# Mutating a minibinder against a DUF4259 protein

The target is a DUF4259 domain-containing protein from Micrococcaceae.

Target sequence: MSTLSEFFIADHRSAVAHAKALDARTAPPAQLPRLEVPDLTDLDVEILAELAAKTVHATGTECELGLVDIELDTLFVVPEAVSAVFAELKDLEDQEEVAVLAADWARTEEMATTAEVTEPLVRALSELASGADEDAMINLYFWAE

Starting binder: KSFQEKLIRLIKEYARRILREMEAKGLDENSAVARIARAALKYADDFAKLGAKDEESKRELLSVLRFLRRLYYYLKAN

Modelled complex:
């Protein structure tokens, strides 16, 4: 059995509207850049963030997701520092480091899967995260049912 | 790894976060909130021993998780 989860790029108001549509299983009001991933939890994402921070030499990055609205307990915001770390992965000189990161994440007790599953996810997430823009108040969000 | 197992791990993680946040804020370890967090840890361990994987089990775990998550974020903000 799988459950729905996804990352997307939005401003705050658009993120809330998008999450409400996802909760209701209705068409979102706008087409946002997004990455659908089954069976991911907020803890899985935070673990990836920790591993990614190590990979880009940003150890000490605060990797805990924020809950956007306590009354909307399916929607998380990825901290700016973390989304920047994710975005940097695609630009690393040694792309083998991304493959190693994905394999390490796959082997965690939380994920317990294979690099075949995680590596394309990490690479797609890095591309998506490049759409975040702190100055424009555009963030990376994570929704999970 | 089943999604129920992932939920059990997440319940334990949030229970631990609540206890750590209370300690950081100097709050009473014998308070109702601390007791709830410790009960959630025991609940998660007991649930894991049952090995239940059905939809009713998933809904129960999600309900507990949502409660703990809201409690944690409320505590963190206050």
């Amino acid at each position: 059995m799988s459950t729905l989860s996804e990352f997307f790029i939005a401003d705050h108001r658009s993120a809330v509207a998008h999450a409400k549509a996802l909760d209701a299983r209705t068409a979102p009001p706008a087409q946002l850049p997004r990455l659908e991933v089954p069976d991911l939890t907020d803890l899985d994402v935070e673990i990836l963030a920790e591993l990614a921070a190590k990979t880009v030499h940003a150890t000490g990055t605060e990797c805990e997701l924020g809950l956007v609205d306590i009354e909307l307990d399916t929607l998380f915001v990825v901290p700016e520092a973390v989304s920047a770390v994710f975005a940097e992965l695609k630009d690393l000189e040694d792309q083998e480091e991304v493959a190693v990161l994905a394999a390490d994440w796959a082997r965690t007790e939380e994920m317990a899967t294979t690099a075949e599953v995680t590596e394309p996810l990490v690479r797609a997430l890095s591309e998506l995260a490049s759409g975040a823009d702190e100055d424009a108040m555009i963030n990376l969000y994570f929704w999970a049912e | 790894k089943s999604f129920q197992e992932k939920l059990i791990r997440l319940i334990k993680e949030y229970a631990r976060r609540i206890l750590r946040e209370m300690e950081a804020k100097g709050l009473d370890e014998n308070s109702a909130v601390a007791r709830i967090a410790r009960a959630a840890l025991k609940y998660a361990d007991d649930f894991a021993k049952l090995g239940a994987k059905d939809e009713e089990s998933k809904r129960e775990l999600l309900s507990v998780l949502r409660f703990l998550r809201r409690l944690y974020y409320y505590l963190k903000a206050n």

Every structure here, and every verdict on whether a mutation helps binding, is computed rather than measured.

## Candidate 1

We begin with R to L at position 69, on the binder's third helix. The arginine forms a salt bridge with target D42, hydrogen-bonds to the backbone of D73 and rests against F76. By the model, the mutant is much less likely to bind. It cannot be placed reliably on the target, probably because leucine supplies neither the charge nor the hydrogen bond.

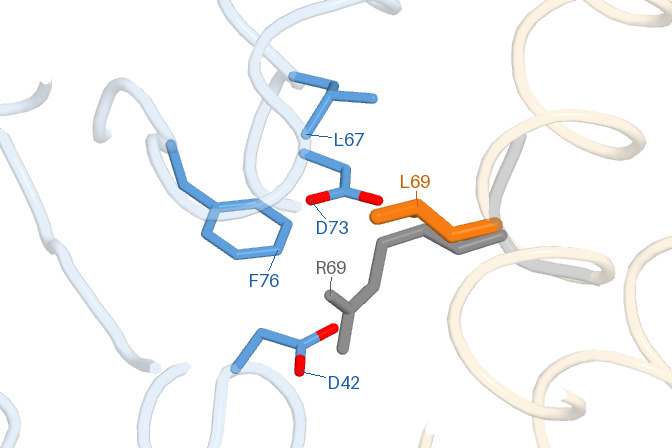
R to L at position 69, overlaid on the earlier pose, with the old side chain gray, the new one orange and target D42, L67, D73 and F76 blue. Here and below, any dashes link polar atoms that lie close in one sampled model; the discussion ignores those that don't recur across predictions.

## Candidate 2

Two mutations fall on the first helix: F to R at position 3 and Y to T at position 14. The phenylalanine lies against target T3, D39 and T41, and the tyrosine hydrogen-bonds to D42. Binding is predicted to be far less likely, and no convincing complex emerges. Either the new charge or the lost ring at 14 could be responsible.

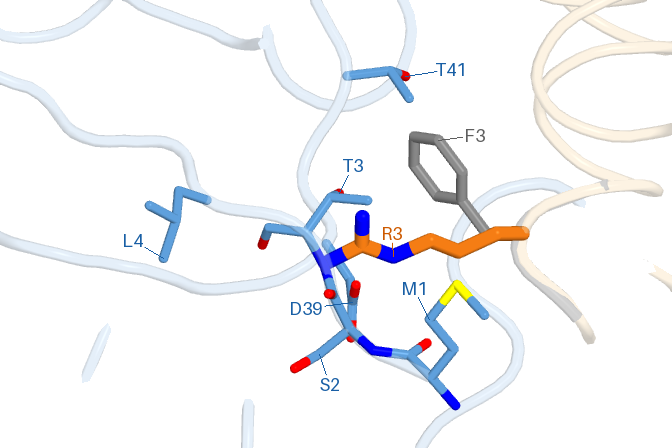
F to R at position 3, overlaid on the earlier pose near target T3, D39 and T41.

## Candidate 3

Next come R to K at position 17 and Y to Q at position 73. The arginine pairs with target E46, while the tyrosine covers target G66 and L67 and hydrogen-bonds to the backbone of L65. The model finds binding much less likely and gives no dependable placement. Since lysine keeps the charge, I suspect the missing ring, though neither mutation is tested alone.

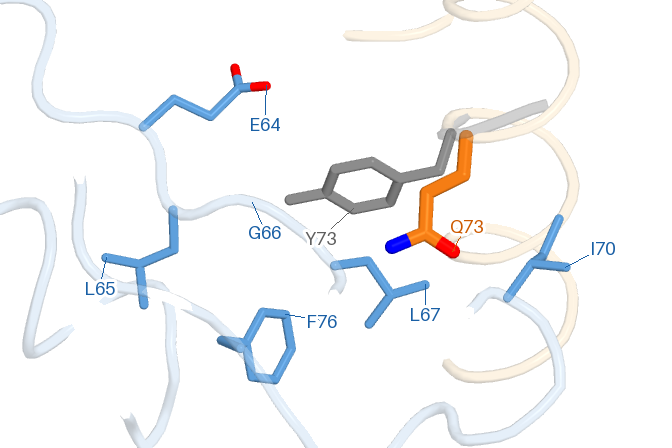
Y to Q at position 73, overlaid on the earlier pose beside target L65, G66 and L67.

## Candidate 4

L to E at position 10 changes a first-helix residue that sits against target T41, D42 and L43. The computed likelihood of binding drops sharply. There is no trustworthy pose to inspect, but a carboxylate so near target D42 would probably be repelled.

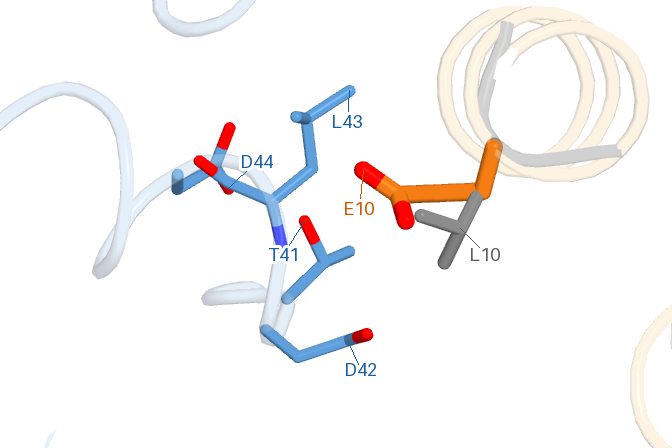
L to E at position 10, overlaid on the earlier pose with target T41, D42, L43 and D44.

## Candidate 5

R to S at position 69 revisits the arginine that touches target D42, D73 and F76. This candidate is far less likely to bind, by the model. Serine makes no lasting contact. With leucine also failing, the site appears to need arginine's reach and charge.

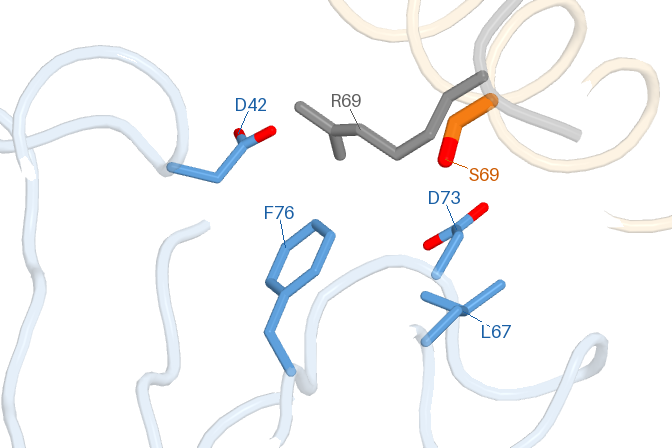
R to S at position 69, with target D42, L67, D73 and F76.

## Candidate 6

K to L at position 6 replaces a first-helix lysine that touches target T41, pairs with D44 and hydrogen-bonds to the backbone of E110. The model rates binding much less likely. Leucine keeps only T41, and binder F3 loses target D39 and T41. Binder K1 picks up the abandoned polar partners, but apparently cannot substitute for an amine at position 6.

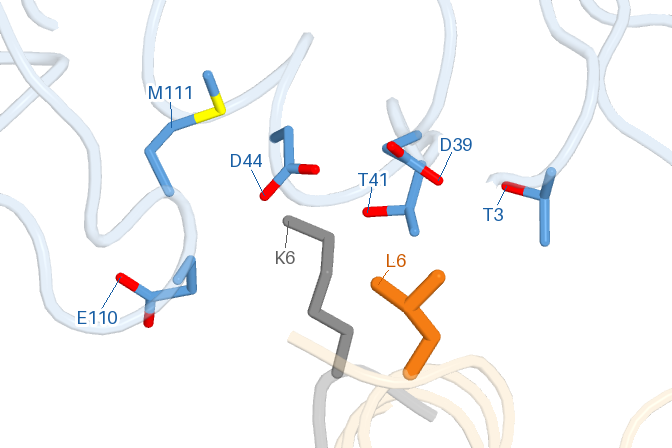
K to L at position 6, with target T41, D44 and E110.

## Candidate 7

Here R to N at position 17 accompanies Y to G at position 73. The arginine bridges to target E46, and the tyrosine lies along target L65, G66 and L67. Binding becomes far less likely in the prediction, with no well-defined complex. Both candidates lacking this tyrosine fare badly, but both also lack binder R17, so the blame stays unassigned.

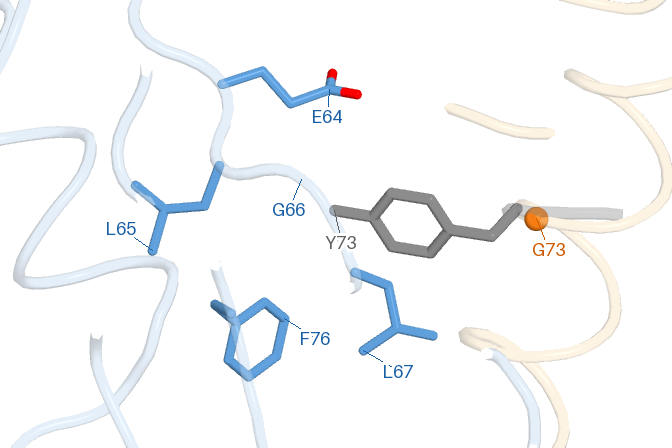
Y to G at position 73, overlaid on the earlier pose near target L65, G66 and L67.

## Candidate 8

This candidate combines E to D at position 13 with K to S at position 76. The glutamate touches target L43, and the lysine pairs with target E64. By the model, it is much less likely to bind. Aspartate still reaches L43, whereas serine holds nothing, and binder K6 and Y73 each lose some contact. The missing salt bridge is a plausible but unproven cause.

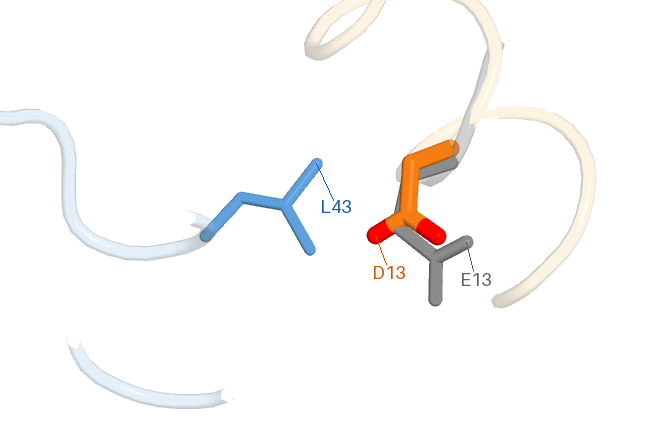
E to D at position 13, beside target L43.

## Candidate 9

L to A at position 65 trims a residue on the binder's third helix that has no persistent target contact. The model makes this one more likely to bind, and it replaces the start as the working design. Alanine also stays off the target. Binder R69 now nestles against target D42, while binder L10 and R66 give up some packing. The helices may settle differently, but the contacts do not clearly explain the gain.

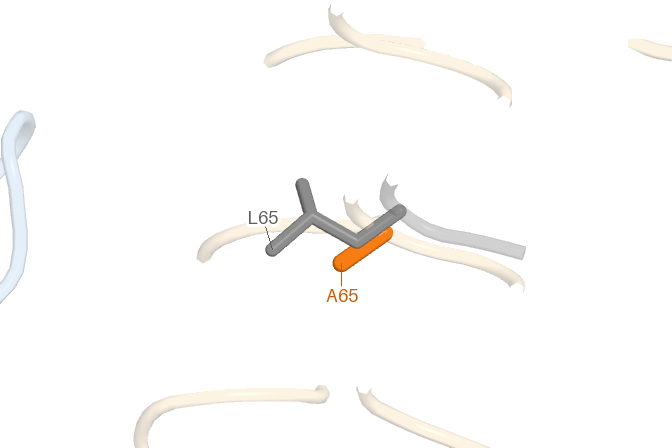
L to A at position 65 of the binder, with no target residue close enough to draw.

## Candidate 10

K to H at position 6 again alters the lysine that engages target T41, D44 and E110. Predicted binding is less likely than for the working design. Histidine, like leucine, retains only T41. Being shorter and mostly uncharged, it probably cannot replace the amine between D44 and the E110 backbone.

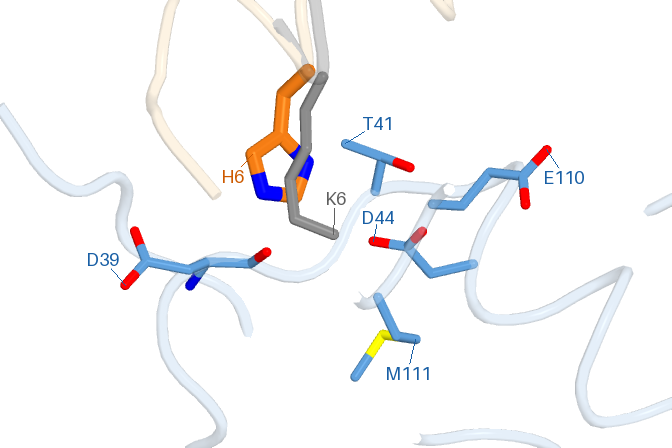
K to H at position 6, with target T41, D44 and E110.

## Candidate 11

F to M at position 3 comes with K to L at position 58, on the third helix. The phenylalanine contacts target T3, D39 and T41, and the lysine leans on target M1. The result is more likely to bind, by the model, and both mutations join the working design. Methionine keeps T3 and D39, and leucine keeps M1. Leucine may be a better nonpolar partner for the target's methionine, although either mutation could account for the gain.

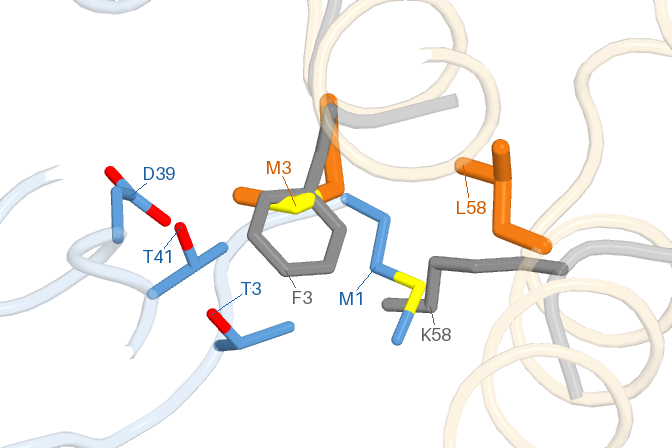
F to M at position 3 and K to L at position 58, with target M1, T3, D39 and T41.

## Candidate 12

Q to P at position 4 changes a residue with no regular target partner. The modelled chance of binding is about the same, so the working design keeps glutamine. Proline finds no partner either, though binder K1 and K6 gain hydrogen bonds to the target backbone. It is probably tolerated because it sits so early in the first helix.

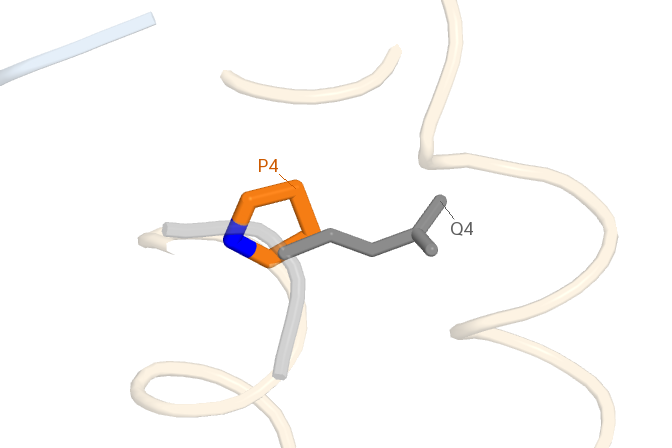
Q to P at position 4, with no target residue near enough to show.

## Candidate 13

A to E at position 32 lies on the second helix, where alanine makes no consistent contact with the target. The model judges binding more likely, and the mutation is carried forward. Glutamate does not engage the target either. Binder L58 gains target T3, and binder R69 shifts its packing from target D42 to L67 and D73, while some other contacts lapse. The effect seems indirect, and its cause is unclear.

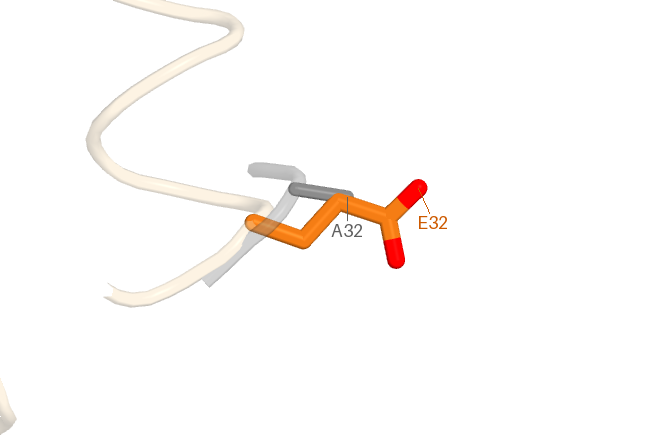
A to E at position 32, with no target residue within drawing range.

## Candidate 14

Y to H at position 14 is paired with R to Y at position 66. The original tyrosine hydrogen-bonds to target D42, and the arginine forms a salt bridge with target D73. This candidate is computed to be less likely to bind. Histidine keeps the hydrogen bond, and the new tyrosine touches target D73, T74 and E145, bonding to the E145 backbone. Those additions may not repay the lost salt bridge, though histidine could also be at fault.

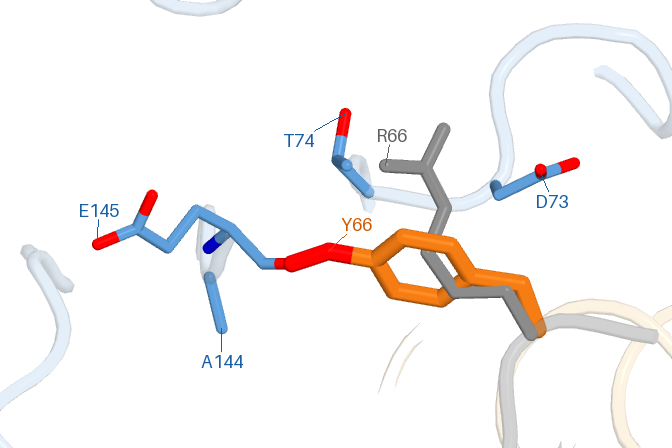
R to Y at position 66, with target D73, T74, A144 and E145.

## Candidate 15

Now we have K to M at position 1 and E to Y at position 13. The terminal lysine hydrogen-bonds to the backbone of target E109 and touches E110 and A112; the glutamate meets target L43. The predicted likelihood of binding hardly moves, and neither mutation is kept. Methionine retains only A112. Tyrosine keeps L43 and hydrogen-bonds to target E46, which loses its bridge to binder R17, so gains and losses may cancel.

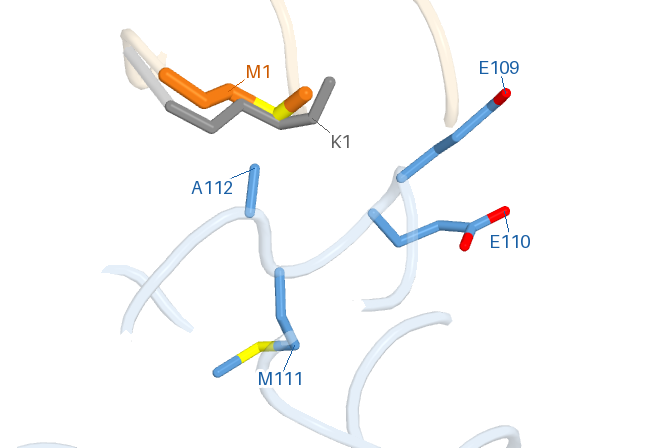
K to M at position 1, with target E109, E110, M111 and A112.

## Candidate 16

The mutations are R to L at position 9 and Y to F at position 14. The arginine bridges to target E109 and E110, and the tyrosine hydrogen-bonds to target D42. By the model, binding is about as likely as before, and the working design stands. Both replacements rest against the same partners without the polar bonds, and binder L10 regains target L43. Packing may be enough at these two positions.

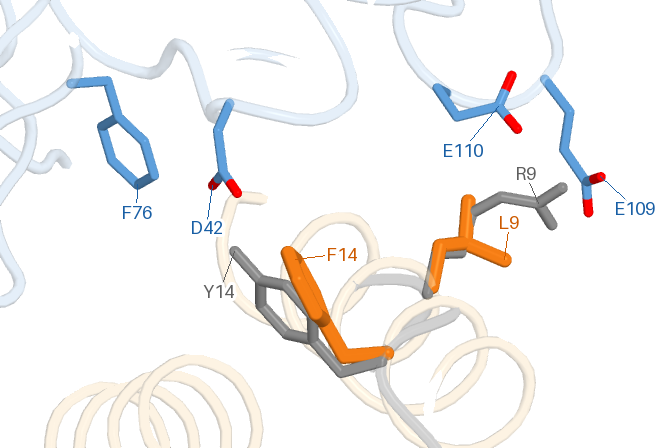
R to L at position 9 and Y to F at position 14, with target D42, F76, E109 and E110.

## What the target wants

The best design is candidate 13, which the model finds much more likely to bind than the start. It carries F to M at position 3, A to E at position 32, K to L at position 58 and L to A at position 65.

Final binder: KSMQEKLIRLIKEYARRILREMEAKGLDENSEVARIARAALKYADDFAKLGAKDEESLRELLSVARFLRRLYYYLKAN

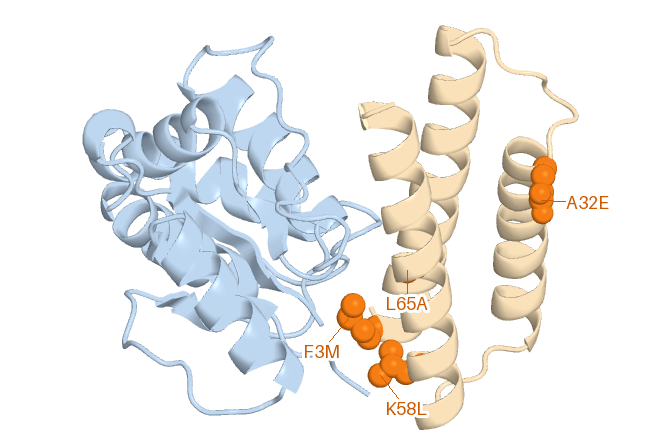
The whole final complex, with the target pale blue, the binder pale orange and the side chains that differ from the start as orange spheres.

The predictions favor long, positive side chains on the binder's first and third helices, facing an acidic surface. The clearest cases are lysine at 6, against target D44 and the E110 backbone, and arginine at 69, against target D42 and the D73 backbone. Paired mutations give weaker support for binder R17, R66 and K76, which meet target E46, D73 and E64, and for tyrosine at 73 over target G66 and L67.

Elsewhere, the favored design has nonpolar side chains at 3 and 58, by the target's N-terminus, and leucine at 10. Positions 9 and 14 tolerate leucine and phenylalanine together, so not every polar bond is needed. Away from the interface, alanine at 65 and glutamate at 32 each improve the prediction. The model argues most directly against putting an acid at 10 or replacing the basic residue at 6 or 69 with a neutral one.